# Recognition of ribosomal protein bS6 by a helical minibinder

The starting design is a 63-residue minibinder that lays its first helix across the β-sheet of bacterial small ribosomal subunit protein bS6. All structures and binding effects described here come from computation, and none from experiment.

Target sequence: MRTYETVVILHPDLIGDELTAQIDKLKGYLEGEQAEILNIDNWGSRKLAYLVRKQPRGTFVLYIYQAPAAAIAEFERRLRIEDSVLKFQTVQLEKGYQAPAEPVAEESEEETASPVAETETAEGEATA

Starting binder sequence: GPEEEEIARYWELRKQIMILFFQNHLPEFRERLGFARLTRFSVAELEAALAELRAEIKRREAQ

Co-folded model of the target and the binder:
Amino acid sequence: MRTYETVVILHPDLIGDELTAQIDKLKGYLEGEQAEILNIDNWGSRKLAYLVRKQPRGTFVLYIYQAPAAAIAEFERRLRIEDSVLKFQTVQLEKGYQAPAEPVAEESEEETASPVAETETAEGEATA
Amino acid sequence: GPEEEEIARYWELRKQIMILFFQNHLPEFRERLGFARLTRFSVAELEAALAELRAEIKRREAQ
């Protein structure tokens, strides 16, 4: 198991729910290769240095994950055949991943159950 | 603490550099500052690389 980062540049026409669905689809590819997702960061739509597959812009998404080395080849194989993926770049993080400090992470388990109740009500409980 | 602040700074610098690299065609910087090399840079080295990239981009935009 090693730590990797992959920057994926997605087609600029993917917005809103379609973008979220594609981000989740690629996450699923990593999880299908037994990867543990450490971070997913959407950097937004940005201009590109050149037209990439005739696009002047793309949406940048960072994936940081732990996976067996063999998973990288399969993940990248899937990325190459995704129509929405304009470009990608994978690099190993030899020193691993250290997240920026989270000041209240250890309190969230118990506290989250209580404060989320109001949030759940605000979300309309559509899942009942 | 100071270590946690340095980690946050490291990732912000990595993010800014990677975005600028993809947004601009800078072939001489690509050879020297490839993504694998950046993973080995210290915060100070990343700050210098970012400043250099920004100065070059600003110079090109003034053209």
């Amino acid at each position: 198991m090693r730590t990797y980062e992959t920057v994926v540049i997605l087609h600029p026409d993917l917005i809103g729910d379609e973008l979220t669905a594609q981000i989740d689809k690629l996450k699923g590819y990593l999880e299908g290769e037994q990867a543990e997702i450490l971070n997913i960061d959407n950097w937004g739509s940005r201009k590109l240095a050149y037209l990439v597959r005739k696009q002047p812009r793309g949406t940048f998404v960072l994936y940081i994950y732990q996976a067996p080395a063999a998973a990288i080849a399969e993940f990248e194989r899937r990325l190459r055949i995704e129509d929405s993926v304009l470009k990608f770049q994978t690099v190993q993080l030899e020193k691993g991943y250290q997240a920026p400090a989270e000041p209240v992470a250890e309190e969230s388990e118990e506290e989250t159950a209580s404060p989320v109740a109001e949030t759940e009500t605000a979300e309309g409980e559509a899942t009942a | 603490g100071p270590e946690e602040e340095e980690i946050a700074r490291y990732w912000e610098l990595r993010k800014q550099i990677m975005i600028l690299f993809f947004q601009n065609h800078l072939p001489e910087f690509r050879e020297r500052l490839g993504f694998a090399r950046l993973t080995r840079f210290s915060v100070a080295e990343l700050e210098a690389a970012l400043a250099e990239l920004r100065a070059e981009i600003k110079r090109r935009e003034a053209q």

Along the binder's first helix, Trp11 rests on target Ile64, Leu93 and Tyr97, and Arg14 forms a salt bridge with target Glu5. Binder Lys15, Met18 and Ile19 gather around target Trp43, while Phe22 lies against target Ile9, Phe60 and Lys87. From the third helix, Phe35 and Thr39 reach target Gln89 and Leu93, respectively. Each mutant is made from, and compared with, the current lead, the best design up to that point.

## R30F/T39F

The R30F/T39F mutant is predicted to be tolerated, with no real gain. In the second helix, Phe30 removes a positive charge near target Lys87 but only grazes target Gln89. In the third, Phe39 gives up the threonine's contact with target Leu93 and merely brushes Val91. Neither ring finds much to bury itself against, and the starting design remains the lead.

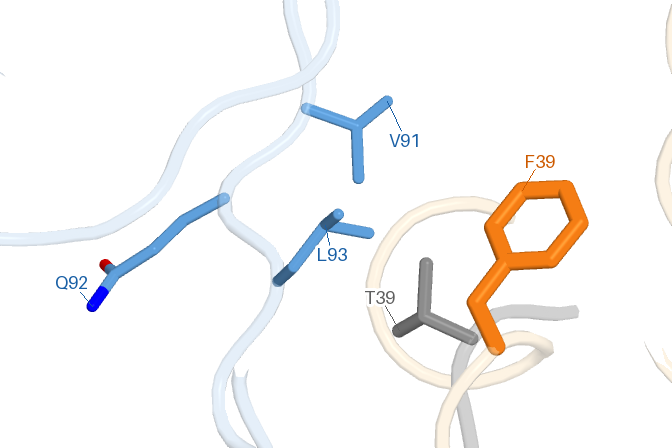
T39F beside target Val91, Gln92 and Leu93, with the old side chain gray, the new one orange and target residues blue. Throughout, dashed lines are the polar contacts of just the one model drawn; a bond that most other predictions lack is treated as absent in the text.

## R14E

R14E is predicted to destabilize the complex severely, and the mutant has no reliably modelled binding mode. The arginine pairs with Glu5 on a target strand. A glutamate would break that salt bridge and set acid against acid, which probably explains the loss. Arg14 stays.

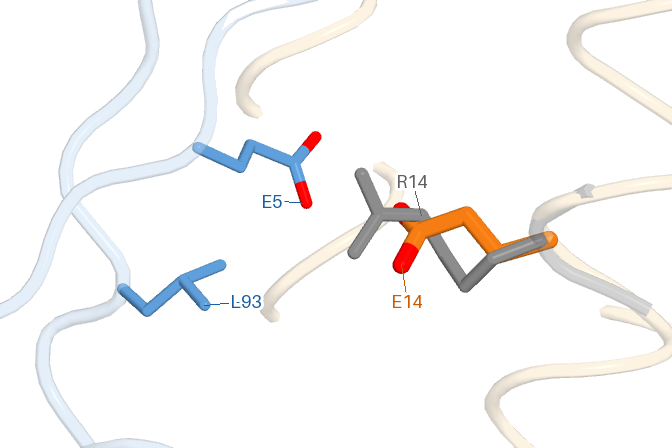
R14E overlaid on the lead's pose, with target Glu5 and Leu93.

## I7R/Q23E

Together, I7R and Q23E are predicted to leave stability about unchanged. Binder Arg7 keeps the isoleucine's contact with target Gln98 and adds a hydrogen bond to it. At the far end of the first helix, Glu23 settles against target Lys47, which the glutamine only skims. However, the binder shifts, and its Trp11 loses a hydrogen bond to the backbone of target Gln98. Gains and losses may cancel, and the pair is not adopted.

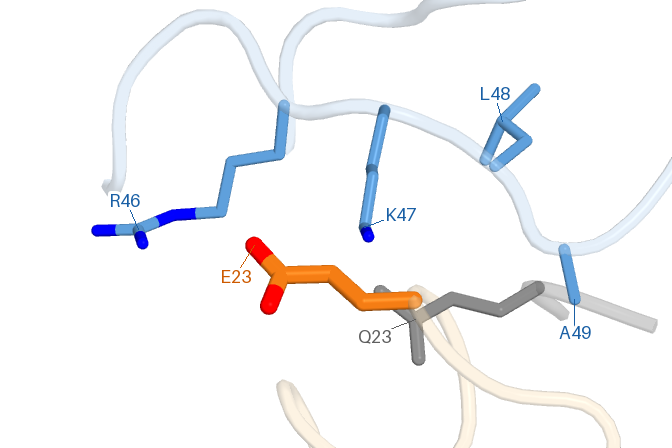
Q23E beside target Arg46, Lys47, Leu48 and Ala49.

## Q23E/F35Q

Q23E/F35Q is predicted to stabilize the complex. Where Phe35 simply leans on target Gln89, binder Gln35 hydrogen-bonds to target Glu5 and Gln89 and lies against Val91. An amide can both donate and accept hydrogen bonds, which suits this partly polar patch of sheet. Glu23, like its predecessor, only skims the target from Arg46 to Ala49. The contacts point toward position 35, although the substitutions are not separated here. Both enter the current lead.

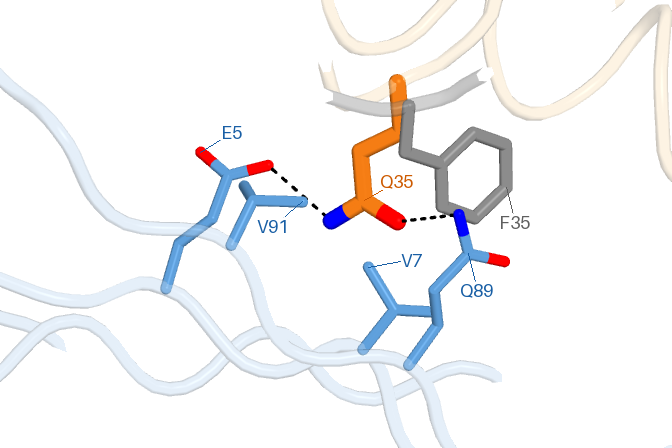
F35Q with target Glu5, Val7, Gln89 and Val91.

## E4M/R40E

The E4M/R40E pair is predicted to be neutral. Near the binder's N-terminus, Met4 touches target Ala101 much as the glutamate does. In the third helix, Glu40 replaces a salt bridge to target Glu94 with a like-charge approach and loses a backbone hydrogen bond to target Lys95. The apparent lack of cost suggests that this ion pair contributes little. The lead is unchanged.

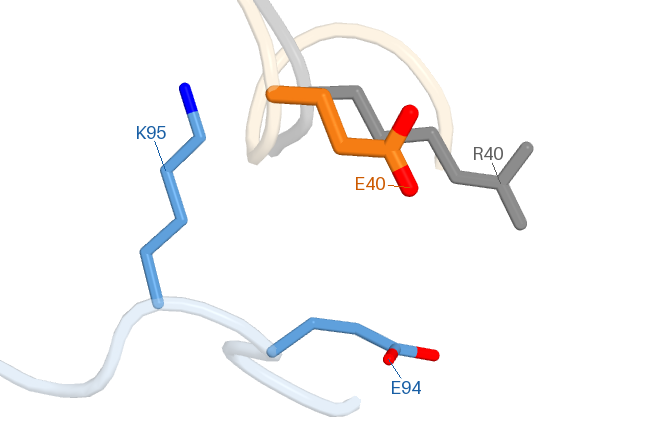
R40E next to target Glu94 and Lys95.

## Q35L

On its own, Q35L is predicted to be damaging. Leucine still meets target Gln89, but its side chain cannot hydrogen-bond to that residue or to target Glu5, and the contact with target Val91 disappears. Since the two side chains are similar in size, the result suggests that the amide matters. Gln35 is retained.

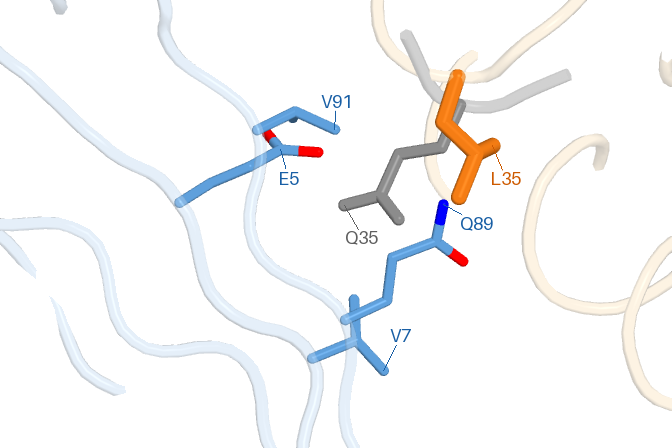
Q35L with target Glu5, Val7, Gln89 and Val91.

## R30M/Q35N

Combining R30M with Q35N is predicted to be tolerated. Binder Met30 has the same marginal contact with target Gln89 as the arginine. Asn35, a carbon shorter than glutamine, no longer bonds to target Glu5 but keeps a hydrogen bond to Gln89 and contact with Val91. A shorter amide thus seems adequate in this pairing, though it does not displace the current lead.

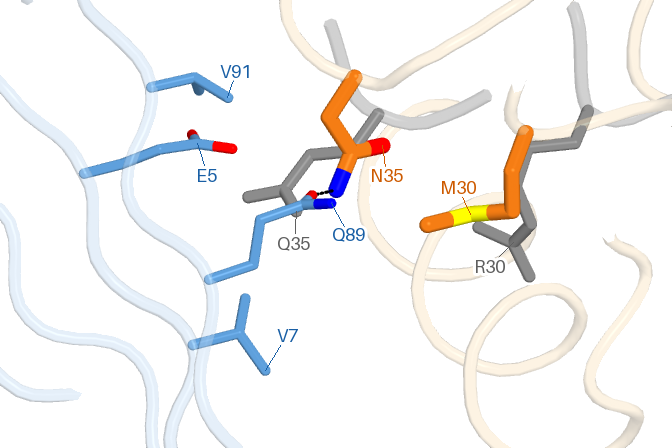
Q35N and R30M with target Glu5, Val7, Gln89 and Val91.

## A8G/A36I

A8G/A36I is predicted to destabilize the complex. Both binder positions remain peripheral, with Gly8 just reaching target Pro100 and Ile36 grazing target Gln89 and Val91. These small contact changes do not explain the result. Glycine and β-branched isoleucine both favor helices less than alanine does, so the cost may lie in the binder's own fold. Both alanines stay.

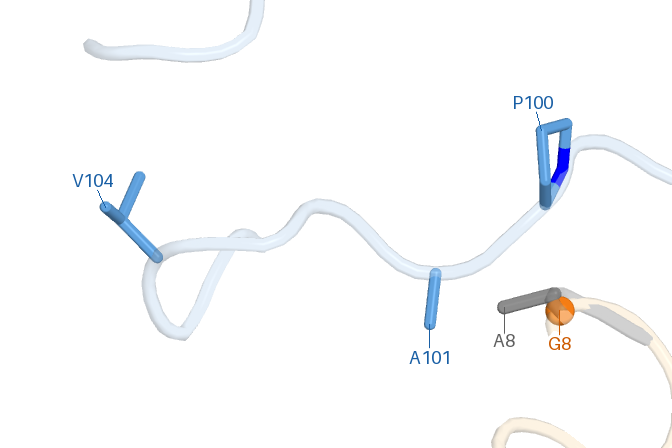
A8G near target Pro100, Ala101 and Val104.

## R14M/K15R

For R14M/K15R, the prediction is strong destabilization, with no dependable placement of the binder. Methionine cannot replace the salt bridge from Arg14 to target Glu5. Arginine at binder position 15 preserves the charge of a lysine that lies on target Trp43, close to the positive Arg46. Given R14E, the missing salt bridge is the likelier cause, but K15R may contribute. Neither is kept.

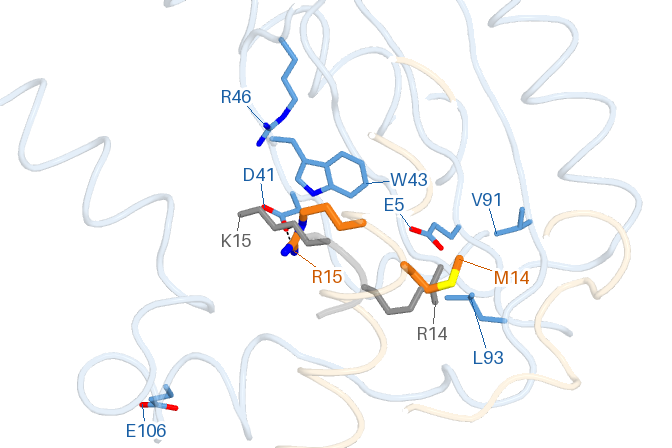
R14M and K15R with target residues including Glu5, Trp43 and Arg46.

## F22M

F22M is predicted to have little net effect. The flexible methionine keeps the ring's contacts with target Val7, Ile9, Phe60 and Lys87 and extends to Phe88 and Gln89. A backbone hydrogen bond to target Lys87 replaces the one to Ala49, while binder Gln35 loses its bonds to target Glu5 and Gln89. The site evidently does not require an aromatic ring, and the wider contact may offset the lost bonds. The lead keeps Phe22.

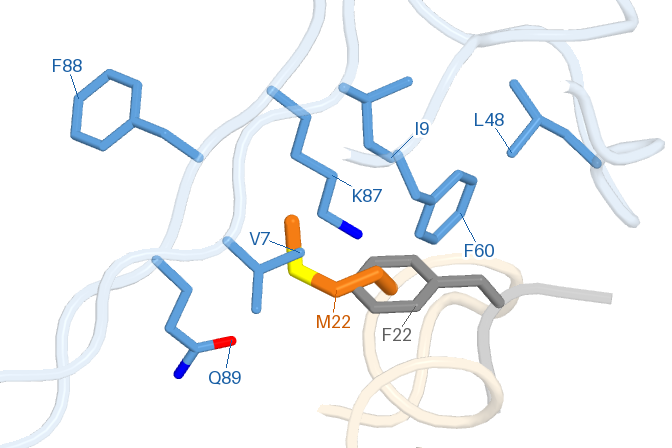
F22M among target Val7, Ile9, Phe60, Lys87, Phe88 and Gln89.

## I7R/F22M

Pairing I7R with F22M is predicted to be tolerated, without improvement. Binder Arg7 lies along target Gln98 and Pro100 as the isoleucine does, presumably using the hydrocarbon part of its side chain. Met22 again spreads across the target's sheet, and binder Gln35 again loses its bond to target Glu5. The lead stands.

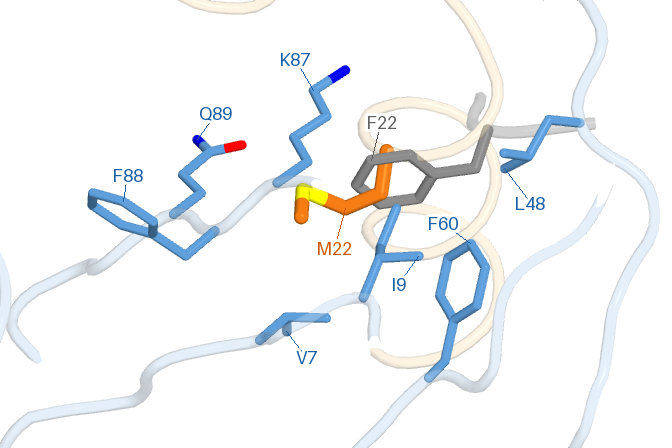
F22M in the I7R/F22M mutant, with target Val7, Ile9, Phe60 and Lys87.

## F22M/H25G

With F22M/H25G, predicted stability stays about level. Met22 covers the same target patch as in the other methionine mutants. In the loop after the binder's first helix, His25 has only glancing contact with target Ala49 and Tyr50, so glycine has little to forfeit. The binder shifts and its Asn24 comes to rest on target Ala49, but neither substitution is carried forward.

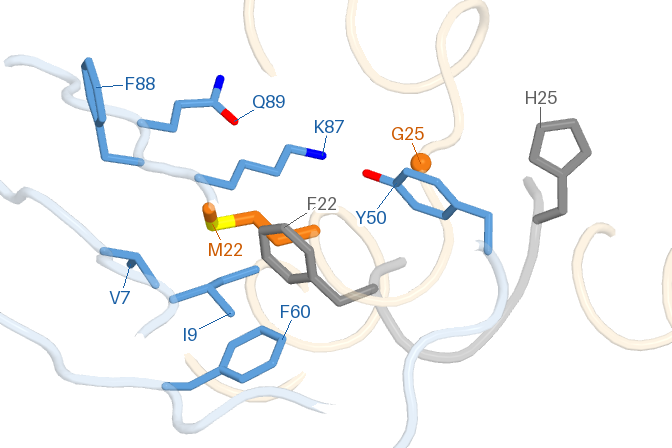
F22M and H25G with target residues including Ile9, Tyr50, Phe60 and Lys87.

## I19K/N24S

I19K/N24S is predicted to be highly damaging, leaving the binding mode uncertain. In the lead, Ile19 presses against target Trp43 and Arg46, whereas loop residue Asn24 hardly reaches target Ala49. Lysine would trade a compact hydrophobic group for a positive charge beside the target's arginine. That is a plausible cause, although N24S is not tested alone. Both are discarded.

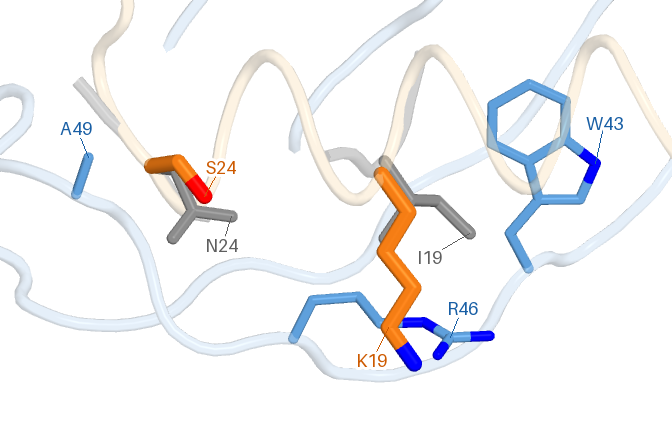
I19K and N24S overlaid on the lead's pose, with target Trp43, Arg46 and Ala49.

## R37A

R37A is predicted to be advantageous. Neither arginine nor alanine at this third-helix position makes a persistent contact with the target, so the interface offers no direct explanation. Alanine may steady the helix, or the binder may benefit from carrying less positive charge. Ala37 joins the current lead.

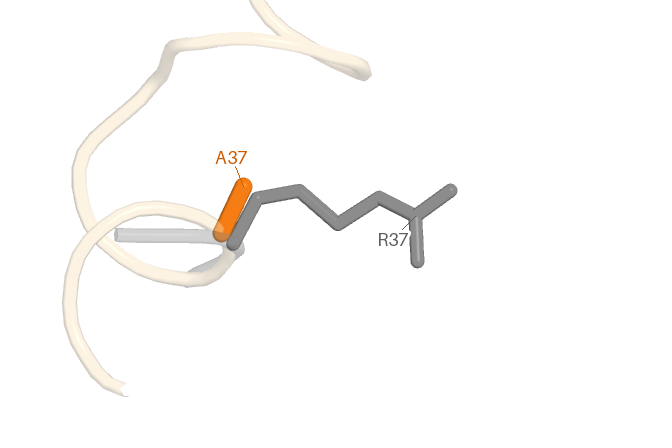
R37A, with no target residue close enough to be drawn.

## F21L/F22E

The double substitution F21L/F22E is predicted to stabilize the complex. Binder position 21 stays clear of the target with either side chain. Glu22 gives up the ring's contacts with target Val7 and Ile9, but keeps Phe60 and the backbone hydrogen bond to Ala49, and forms a salt bridge with target Lys87. Binder Glu23 also settles onto target Lys47. Charge pairing may outweigh the lost hydrophobic contact, though Leu21 could help through the fold. Both are carried forward.

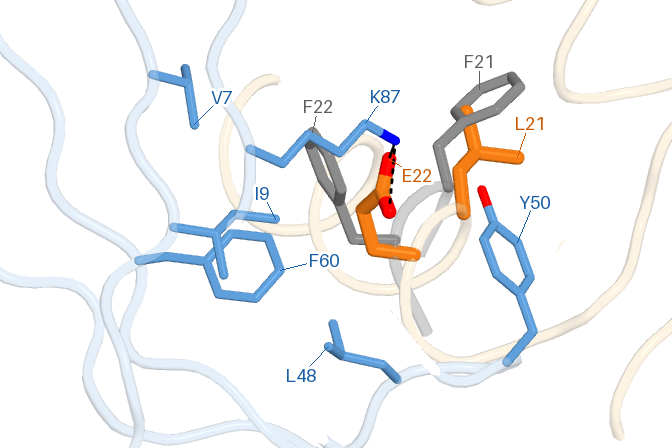
F22E and F21L with target residues including Val7, Ile9, Phe60 and Lys87.

## E23Q/Q35I

E23Q/Q35I is predicted to destabilize the complex markedly. Binder Gln23 loses both the negative charge and the close contact with target Lys47. Ile35 touches target Glu5, Gln89 and Val91, but cannot reproduce the glutamine's hydrogen bonds to Glu5 and the Gln89 backbone. This echoes Q35L in suggesting that nonpolar contact is a poor substitute here, although position 23 may share the cost. The lead keeps Glu23 and Gln35.

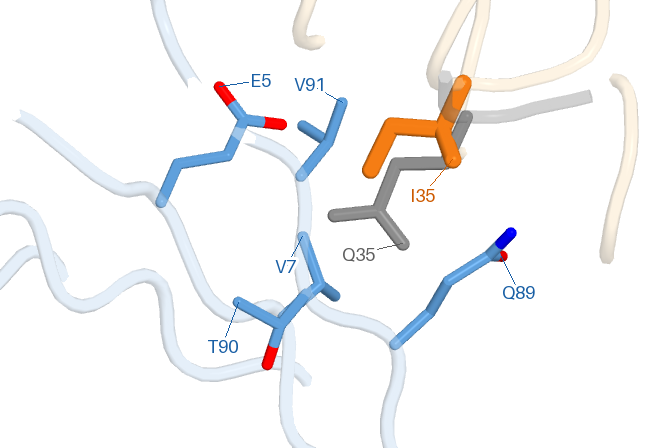
Q35I with target Glu5, Val7, Gln89, Thr90 and Val91.

## E4A/M18I

E4A/M18I is predicted to be advantageous. Ala4, like the glutamate, scarcely reaches target Ala101. Binder Ile18 stays on target Trp43 but releases Val7, which binder Gln35 now contacts, moving its backbone hydrogen bond from target Gln89 to Glu5. Binder Glu22 also gains contact with target Ile9. The shorter side chain at position 18 may let its neighbors fit better, but neither substitution is isolated. Both are adopted.

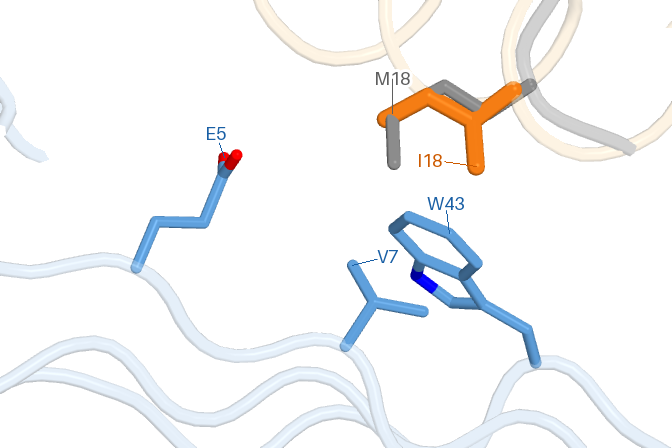
M18I with target Glu5, Val7 and Trp43.

## R14L/K15A

R14L/K15A is predicted to destabilize the complex severely, and no trustworthy pose emerges. Leucine cannot pair with target Glu5, and alanine lacks the long chain that binder Lys15 lays on target Trp43. Any relief from removing a positive charge near target Arg46 appears insufficient. As in the other position 14 mutants, the lost salt bridge is the probable cause, and the lead is retained.

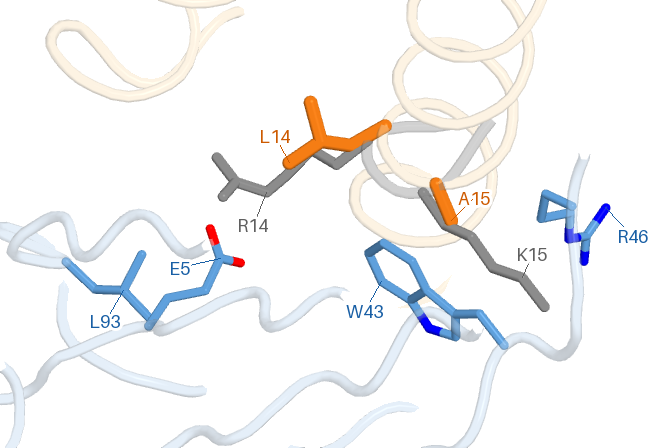
R14L and K15A overlaid on the lead's pose, with target Glu5, Trp43, Arg46 and Leu93.

## The resulting design

The best design overall carries E4A/M18I/F21L/F22E/Q23E/F35Q/R37A. Its interface is modelled with confidence, and its complex is predicted to be far more stable than the starting one.

Final binder sequence: GPEAEEIARYWELRKQIIILLEENHLPEFRERLGQAALTRFSVAELEAALAELRAEIKRREAQ

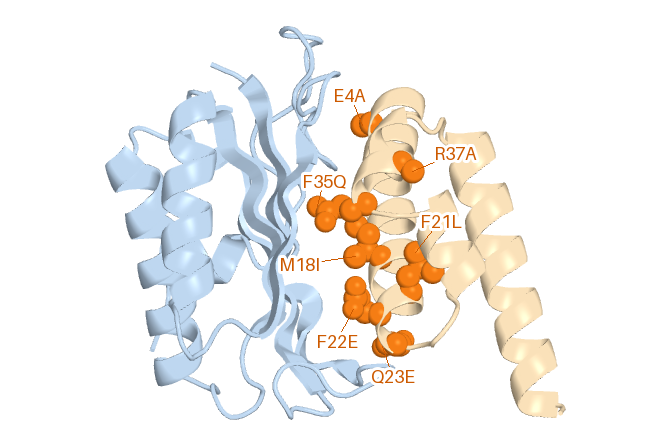
The final complex, with the target pale blue, the binder pale orange and side chains that differ from the start as orange spheres.

## What bS6 asks of a binder

The predictions favor polar partners for target Glu5. Binder Arg14 supplies a salt bridge, and every mutant lacking it fares far worse. Position 35 favors an amide, with glutamine bonding to target Glu5 while lying on Val7, Gln89 and Val91, and asparagine tolerated in the one pairing tried.

Nonpolar contact surrounds this polar center. Binder Ile18, Ile19 and the chain of Lys15 cover target Trp43. Trp11, never varied, lies on target Ile64, Leu93, Tyr97 and Pro100. At the end of the first helix, the favored design places Glu22 against target Lys87 and Glu23 against Arg46 and Lys47, although phenylalanine and methionine also serve at position 22. Binder positions 4, 7, 25, 30, 39 and 40 appear permissive, and alanine is preferred over arginine at 37.

The predictions argue most clearly against replacing Arg14 or putting an aliphatic side chain at position 35. On the less direct evidence of paired substitutions, they also disfavor lysine at 19 and the loss of the helical alanines at 8 and 36.